The target is an RNA polymerase sigma-70 subunit from Bacteroidota, and the starting design is a 64-residue minibinder with three helices.

Target sequence: MYRLNKQKLIIVKKEESFNEIIKENSNRIMRICSYYSSGNSNTDDLYQEVLINIWKSLEKFRGESAISTWIYRVAVNTCLTHSAKTGKYYSLMINATPEIFNVLTDDEHTKSIQKEEKFEALSTELNLLSVIDKALISLVIEGLSTKEISDVIGITEPNVRTKICRIKSDLRKKLI

Starting design: SVDYRFFLVATLAFLAIPDSDDDEDEEEERRKFLERAKKILEEIKEDFPEEAEEIYEILEEAMQ

Computed backbone of the complex, before any changes:
């Protein structure tokens, strides 16, 4: 009979907690990753990075916040770090433009937009949003409060409100 | 592909949900965005029913 030492028991408990978190949150995590993978990122690659970061961070989680809020923080931070790694200037992405601007506007491709490419034209406009703007939109849709969004992203609640208002105004002009 | 359609639906739903009392003067435009989101979600649902179901619940809460 093999003796289970304390370190093996700790690892087993960590694996059990990790598996439960993923089982209950995998769709939420994938949804978050899909918001950031518009453009050229692979959603599955982002998802795997989030899983790795959840695993690395699990021992730091002490139940001081709801598990879902913690999951959003890990997932959003992972996706933002990935974007900064590929784009270099995460804090300056207010003017970030995806490199797909030549997909719909370089040729007179707009005449086919009424058929099956209607999504691509609208998707191109949405893909031009900054990574922070995408994060704000995604968290509002997920039902987070202004305070929770402030905690996830690391900006003040008034700043969250101002950015949401500005994003809505800008998008209405583009999507009417 | 599917990723952009999910984000498109999420963004349209975002534009359709009123914030407290801040954006009440264009209620009809918000309803138009919600209807566009439902249309796109139904198209996604035909091809990707499991992925669409998760977003559909969010949209139903926005309509209530």
């Amino acid at each position: 009979m093999y003796r289970l030492n304390k370190q093996k028991l700790i690892i087993v408990k960590k694996e059990e907690s990790f598996n439960e978190i993923i089982k209950e949150n995998s769709n939420r995590i994938m949804r978050i990753c899909s918001y950031y993978s518009s453009g050229n990122s692979n959603t599955d690659d982002l998802y795997q990075e989030v899983l790795i970061n959840i695993w690395k961070s699990l021992e730091k989680f002490r139940g001081e916040s709801a598990i879902s809020t913690w999951i959003y923080r890990v997932a959003v931070n992972t996706c933002l770090t990935h974007s900064a790694k590929t784009g270099k200037y995460y804090s300056l992405m207010i003017n970030a433009t995806p490199e797909i601007f030549n997909v719909l506007t370089d040729d007179e491709h707009t005449k086919s937009i009424q058929k099956e490419e209607k999504f691509e034209a609208l998707s191109t406009e949405l893909n031009l949003l900054s990574v922070i703007d995408k994060a704000l939109i995604s968290l509002v849709i997920e039902g987070l409060s202004t305070k929770e969004i402030s905690d996830v992203i690391g900006i003040t609640e008034p700043n969250v409100r101002t950015k949401i208002c500005r994003i809505k105004s800008d998008l209405r002009k583009k999507l009417i | 592909s599917v990723d952009y359609r999910f984000f498109l639906v999420a963004t349209l739903a975002f534009l359709a949900i009123p914030d407290s009392d801040d954006d009440e003067d264009e209620e009809e435009e918000r309803r138009k965005f919600l209807e566009r989101a439902k249309k796109i979600l139904e198209e996604i649902k035909e091809d990707f029913p499991e992925e669409a179901e998760e977003i559909y619940e969010i949209l139903e809460e926005a309509m209530q």

All structures and binding effects described here are computed, and however reasonable they look, none has been measured.

The binder's first helix supplies most of the interface. Its Phe7, Leu8, Thr11, Phe14 and Leu15 lie along a largely hydrophobic target surface that includes Tyr35, Phe119, Leu126, Ile137 and Leu171. In the following loop, Asp19 forms a salt bridge with target Lys168, and the other two helices add scattered contacts. Every replacement below is in the binder and is made on the running best, initially this design.

## Variant 1: Phe33 and Glu54

Phe33 to Met with Glu54 to Ser is predicted to diminish binding. In the starting design, Phe33 of the second helix rests against target Arg172 and Leu175, while Glu54 of the third bonds to target Asn27 and Arg31. The variant has no reliable pose, and either the lost ring or the lost charge could be responsible.

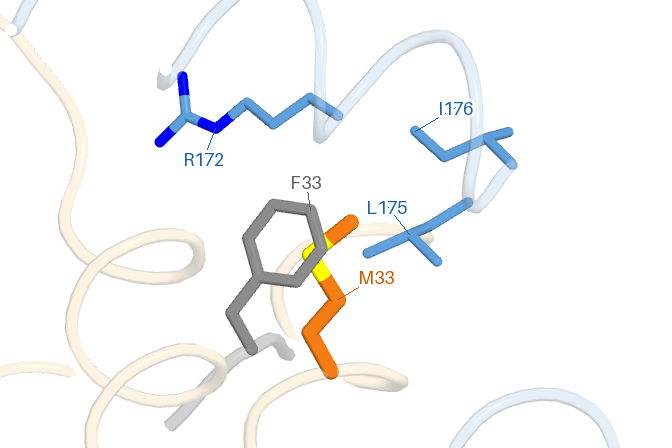
Phe33 to Met beside target Arg172, Leu175 and Ile176, with the old side chain gray, the new one orange and target residues blue. These views use one predicted model apiece and draw its polar contacts as dashes; the discussion ignores those that don't recur across predictions.

## Variant 2: Ala10 and Arg36

The variant combining Ala10 to Val and Arg36 to Phe is predicted to bind worse. Ala10 sits against target Tyr35, and Arg36 only grazes target Leu175. A branched valine might crowd the first helix, but the placement is too uncertain to tell. The starting design stays.

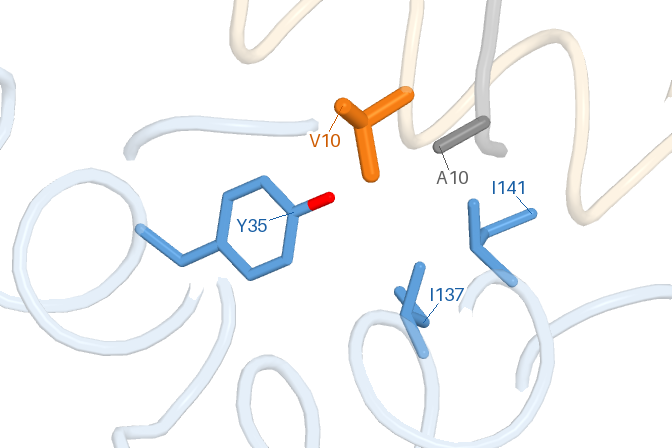
Ala10 to Val, with target Tyr35, Ile137 and Ile141.

## Variant 3: Phe7 and Ala13

Phe7 to Ala with Ala13 to Met leaves predicted binding about the same. Phe7 contacts target Tyr35, Leu126, Leu129 and Lys134, whereas alanine just brushes Leu126. Met13 turns a marginal contact with target Ile141 into real packing, and binder Glu29 gains a salt bridge to target Arg172. These gains may offset the missing ring. Neither replacement is kept.

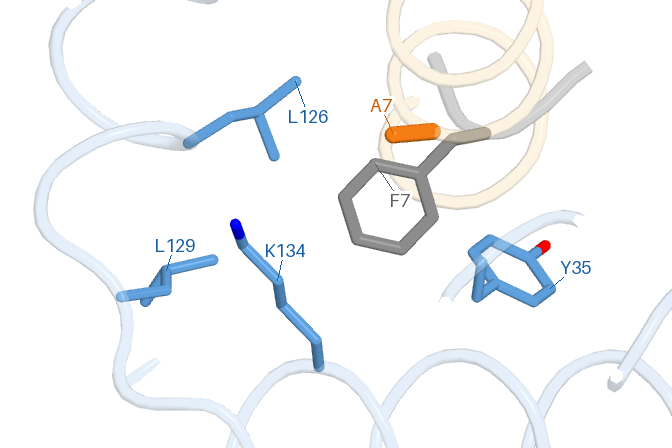
Phe7 to Ala, with target Tyr35, Leu126, Leu129 and Lys134.

## Variant 4: Phe14 and Pro18

Together, Phe14 to Ile and Pro18 to Thr are predicted to destabilize the complex. Phe14 fills a patch that includes target Ile137, Val140, Ile141 and Ile164, while loop residue Pro18 hardly reaches target Lys168. No dependable pose emerges. Isoleucine may underfill the patch, or the loop may loosen without proline.

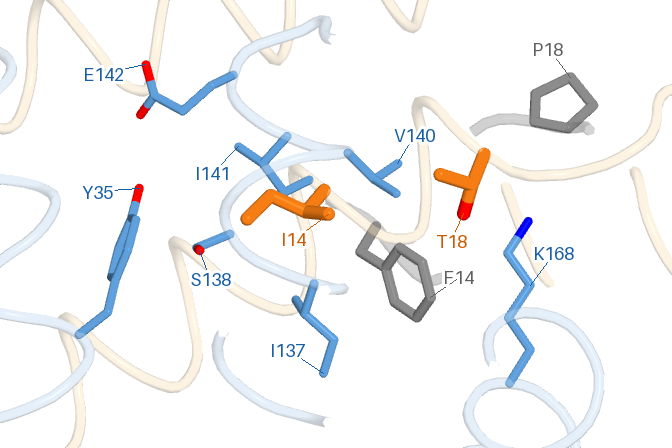
Phe14 to Ile and Pro18 to Thr, laid onto the earlier pose near target Ile137, Val140, Ile141 and Lys168.

## Variant 5: Leu8 and Asp23

With Leu8 to Arg and Asp23 to Tyr, the design is predicted to bind worse and cannot be placed with confidence. Leu8 nestles among target Phe119, Leu122 and Leu126, whereas Asp23 in the loop has no lasting target contact. A charge in that nonpolar patch is the likelier cause, though it is not isolated.

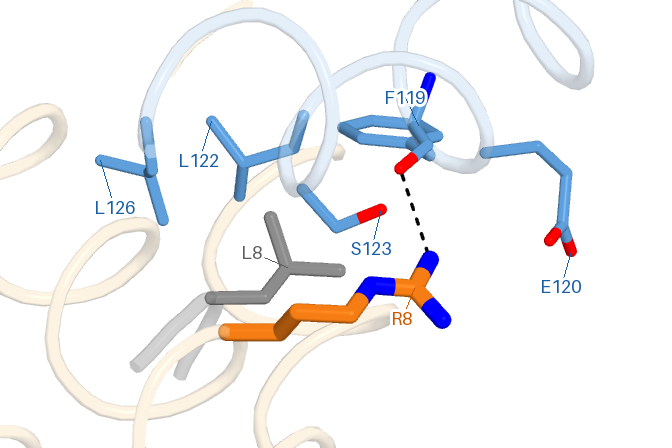
Leu8 to Arg, with target Phe119, Leu122 and Leu126.

## Variant 6: Lys39

Lys39 to Glu is predicted to boost binding, and this variant becomes the running best. Neither side chain at this second-helix position steadily touches the target, so direct contacts do not explain the gain. The pose shifts: binder Tyr4 gains a hydrogen bond to target Ser123 and binder Phe7 reaches target Ile141, while Phe14 and Glu54 give up some contacts. A more negative binder may suit the basic target residues around the site.

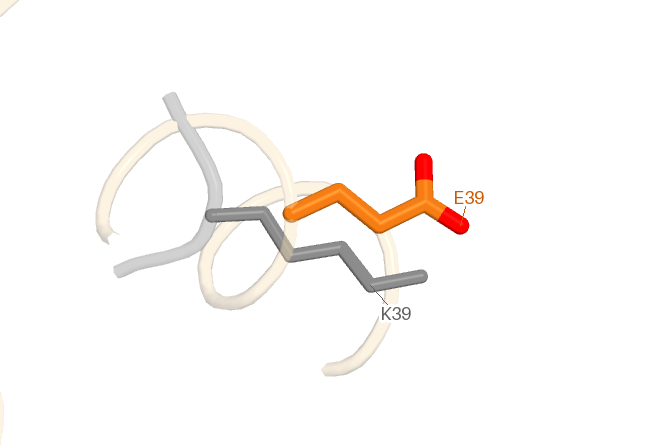
Lys39 to Glu, with no target residue close enough to draw.

## Variant 7: Phe7 and Thr11

Phe7 to Leu with Thr11 to Val is predicted to have little effect on binding. Leu7 keeps target Tyr35 but loses Leu126, Ser138 and Ile141. As the pose shifts, Val11 retains threonine's contact with target Leu126 and adds Ile137 and Ile141. One position appears to compensate for the other, and the running best is unchanged.

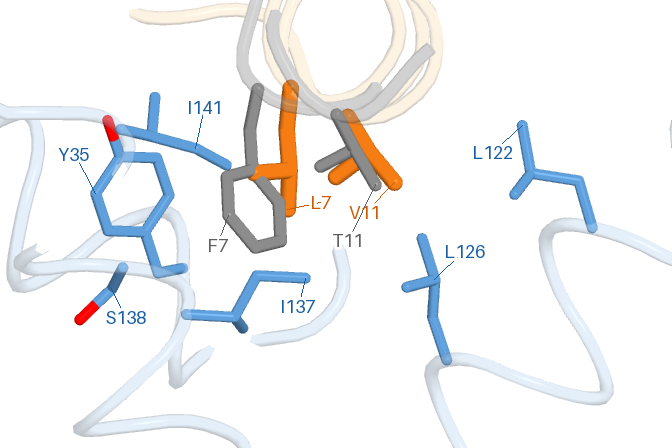
Phe7 to Leu and Thr11 to Val, with target Tyr35, Leu126, Ile137 and Ile141.

## Variant 8: Phe14

Phe14 to Pro is predicted to destabilize the complex severely, leaving no reliable pose. Phenylalanine here covers target Ile137, Val140, Ile164 and Lys168. Proline offers far less surface and lacks the backbone amide hydrogen that a helix uses, so it probably harms both packing and helix shape.

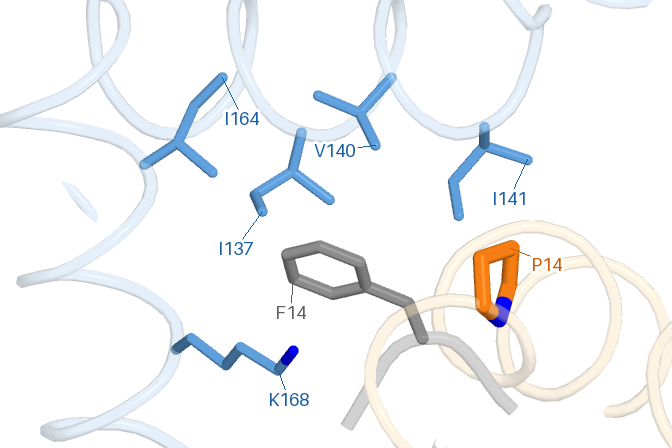
Phe14 to Pro, laid onto the earlier pose near target Ile137, Val140, Ile164 and Lys168.

## Variant 9: Leu8 and Leu12

Leu8 to Asp with Leu12 to Gly is predicted to diminish binding sharply. Both leucines touch target Leu122, and Leu8 also meets Phe119 and Ser123. The variant's position is unresolved. Aspartate and glycine both remove nonpolar surface and form helices poorly, so either could contribute.

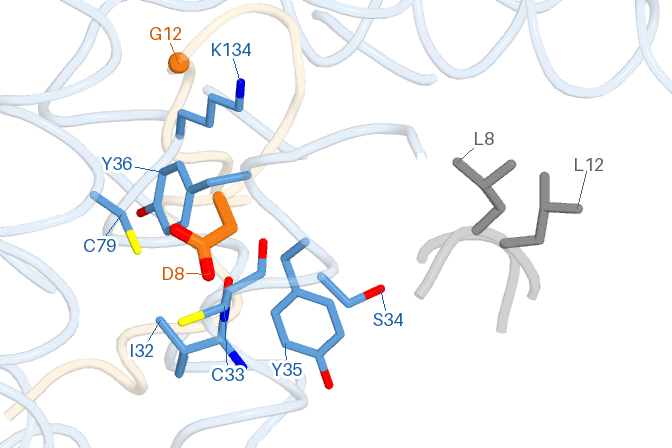
Leu8 to Asp and Leu12 to Gly, laid onto the earlier pose, with target residues including Ser34, Tyr35 and Lys134.

## Variant 10: Leu15 and Glu29

Pairing Leu15 to Met with Glu29 to Lys gives a variant predicted to bind worse. Leu15 lies against target Lys168 and Leu171, with a backbone hydrogen bond to Arg172, and Glu29 in the second helix touches target Ile176. Without a trustworthy pose, the effect of flexible methionine cannot be separated from that of the charge reversal.

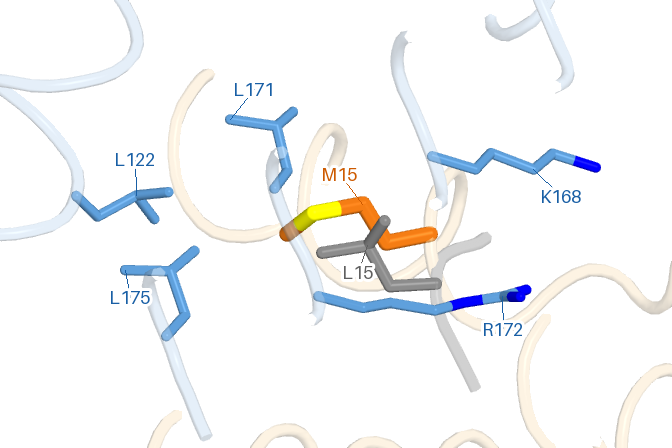
Leu15 to Met, with target Lys168, Leu171, Arg172 and Leu175.

## Variant 11: Asp19

Asp19 to Glu is predicted to bind about as well as the running best and is not kept. The loop aspartate forms salt bridges with target Lys168 and Arg172, while the longer glutamate holds only Lys168. New contacts elsewhere, including binder Tyr4 with target Gly39, may balance the loss.

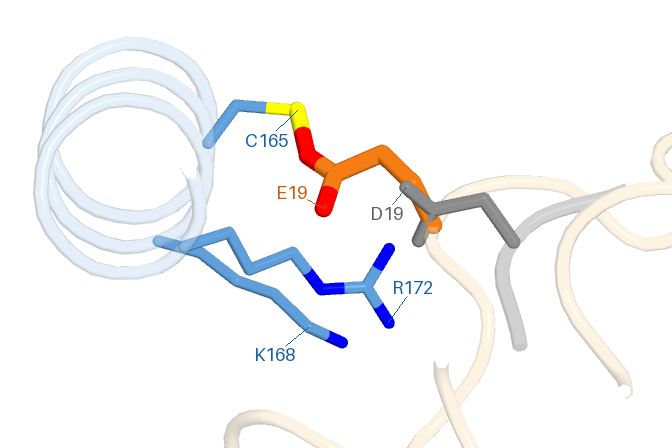
Asp19 to Glu, with target Cys165, Lys168 and Arg172.

## Variant 12: Phe33 and Ile44

Predicted binding is essentially unchanged by Phe33 to Ile with Ile44 to Val. Ile33 keeps target Arg172 and Ile176 but loses Leu175. Val44, also in the second helix, meets target Phe119, where isoleucine had no steady contact. Position 33 seems able to manage without a ring, but the running best stays.

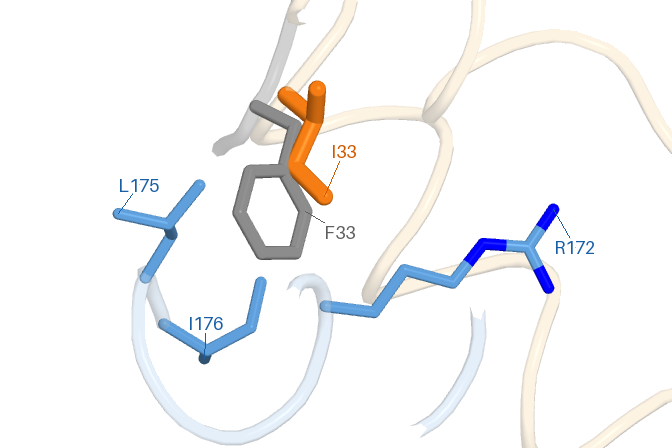
Phe33 to Ile, with target Arg172, Leu175 and Ile176.

## Variant 13: Tyr4 and Phe33

Tyr4 to Trp with Phe33 to Leu is predicted to destabilize the complex, and no pose is well supported. Tyr4 touches target Ser38 and hydrogen-bonds to Ser123, while Phe33 contacts target Arg172, Leu175 and Ile176. Since isoleucine was tolerated at 33, the bulkier tryptophan is a plausible but unproven cause.

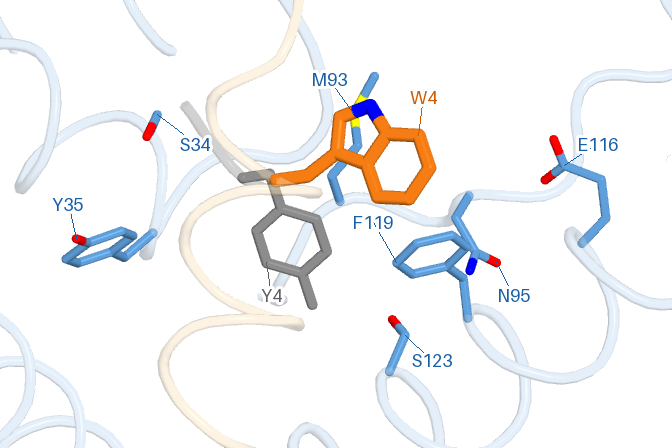
Tyr4 to Trp, with target Ser34, Tyr35, Phe119 and Ser123.

## Variant 14: Leu15

On its own, Leu15 to Glu is predicted to diminish binding greatly, and the pose becomes uncertain. Although target Lys168 and Arg172 are close, an acid does not substitute for leucine. The position probably needs nonpolar contact with target Leu171 and the hydrocarbon stem of Lys168.

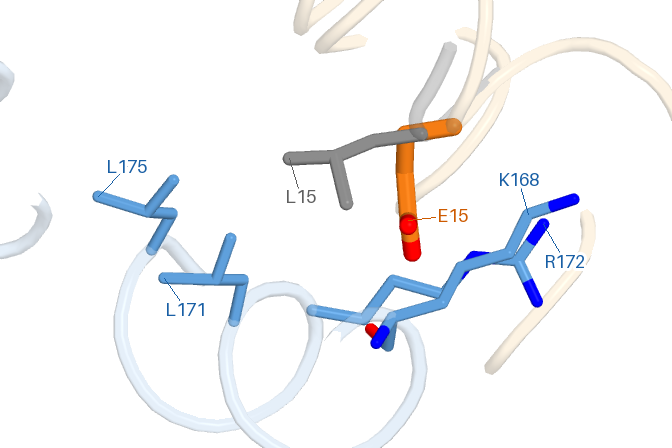
Leu15 to Glu, laid onto the earlier pose near target Lys168, Leu171 and Arg172.

## Variant 15: Leu15 and Arg30

The combination of Leu15 to Phe and Arg30 to Lys is predicted to bind far worse, with no dependable placement. Arg30 in the second helix only skims target Arg172, and lysine preserves its charge. Suspicion therefore falls on the ring at 15, which may not fit where leucine meets target Lys168 and Leu171.

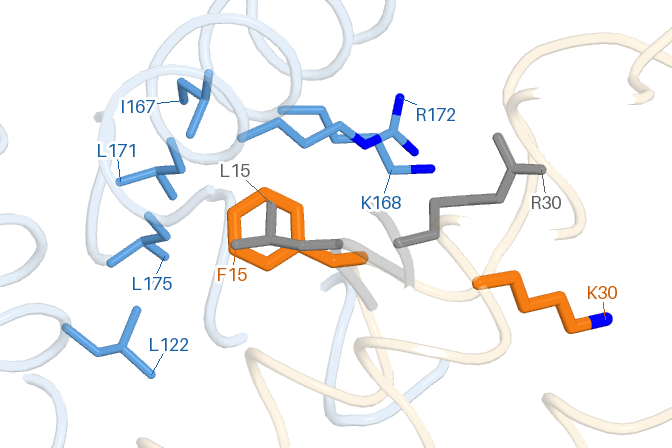
Leu15 to Phe and Arg30 to Lys, with target Lys168, Leu171, Arg172 and Leu175.

## Variant 16: Asp25 and Glu29

Asp25 to Glu with Glu29 to Arg is predicted to stabilize the complex substantially, making this the running best. Position 25 has no steady target contact before or after. Where Glu29 touched only target Ile176, Arg29 also lies along Arg172 and Lys173 and hydrogen-bonds to Ser169. This broader contact may outweigh the like charge of Lys173, although Glu25 could also help by favoring the second helix.

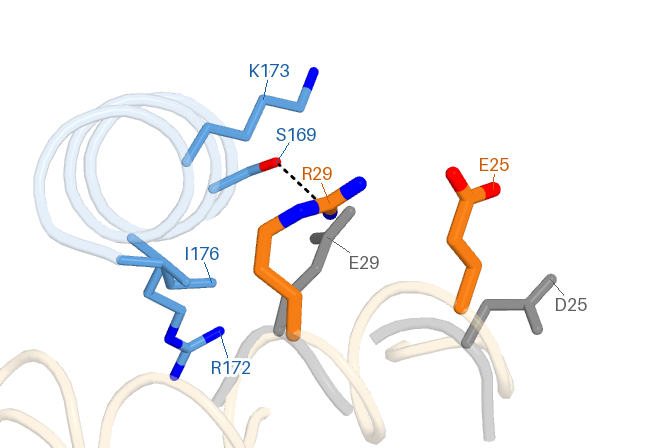
Glu29 to Arg and Asp25 to Glu, with the old binder laid onto the new pose beside target Ser169, Arg172, Lys173 and Ile176.

## Variant 17: Arg5 and Phe33

Arg5 to Leu with Phe33 to Ile is predicted to boost binding, and both are carried forward. Arg5 scarcely reaches target Glu116, whereas Leu5 packs against target Phe119. Ile33 exchanges contacts with target Arg172 and Leu175 for Ile176. Binder Asp19 and Glu43 gain salt bridges to target Arg172 and Lys118, respectively, while Arg29 loses its hydrogen bond. Ile33 appeared earlier in a neutral pair, which points to Leu5 without isolating it.

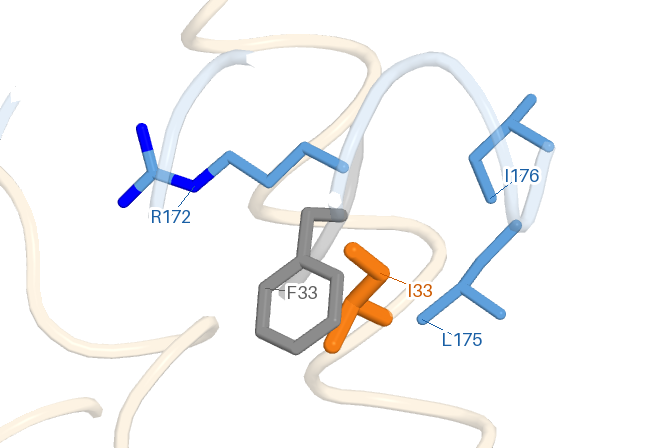
Phe33 to Ile, with target Arg172, Leu175 and Ile176.

## Variant 18: Phe7 and Ile40

Phe7 to Glu with Ile40 to Lys is predicted to bind much worse. Glu7 keeps target Tyr35, loses Leu126, Ile137, Ser138 and Ile141, and sits near the like-charged Glu142. Lys40 still touches target Phe119, but binder Glu43 loses its salt bridge. Since variants with Ala7 or Leu7 held level, added charge at either position seems a likelier cause than the missing ring alone.

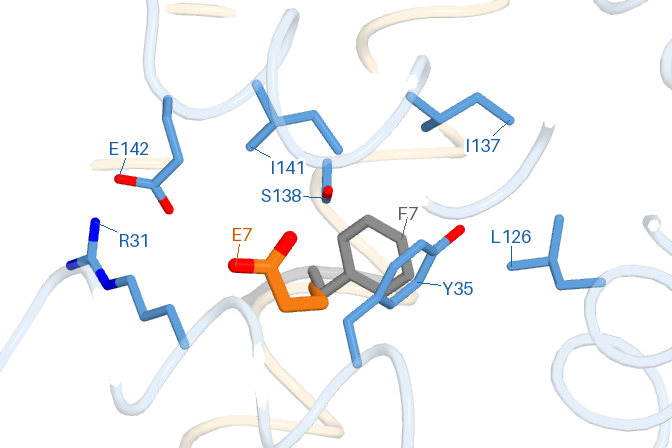
Phe7 to Glu, with target Tyr35, Leu126, Ile137, Ile141 and Glu142.

## The final design

Variant 17 is the overall best. It carries Arg5 to Leu, Asp25 to Glu, Glu29 to Arg, Phe33 to Ile and Lys39 to Glu, and is predicted to bind far better than the start, with a confidently modelled interface.

Final sequence: SVDYLFFLVATLAFLAIPDSDDDEEEEERRRKILERAKEILEEIKEDFPEEAEEIYEILEEAMQ

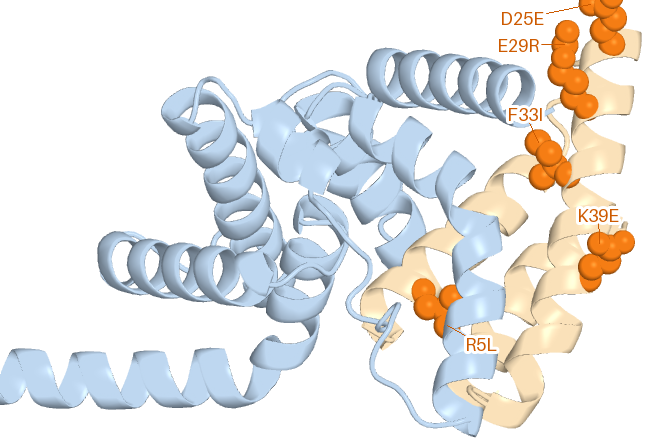
The final complex, with the target pale blue, the binder pale orange and side chains that differ from the start as orange spheres.

The predictions favor a largely nonpolar face on the binder's first helix. Leu5 and Leu8 cover target Phe119, Phe14 meets target Val140 and Ile164, and Leu15 fits against target Leu171. Position 7 accepts smaller nonpolar side chains when neighboring replacements add packing. At the edge, Tyr4 supplies a hydrogen bond to target Ser123.

Beyond that helix, the modelled interface pairs binder acids with basic target residues: Asp19, Asp22 and Glu26 around Lys168 and Arg172, and Glu43 and Asp47 at Lys118 and Lys115. Arg29 and Ile33 pack against target Ile176, and glutamate is preferred to lysine at binder position 39 despite making no steady contact.

The clearest things to avoid are proline at binder position 14 and an acid at 15. Evidence from paired replacements also argues against charges at 7, 8 and 40, glycine at 12, and larger rings at 4 and 15.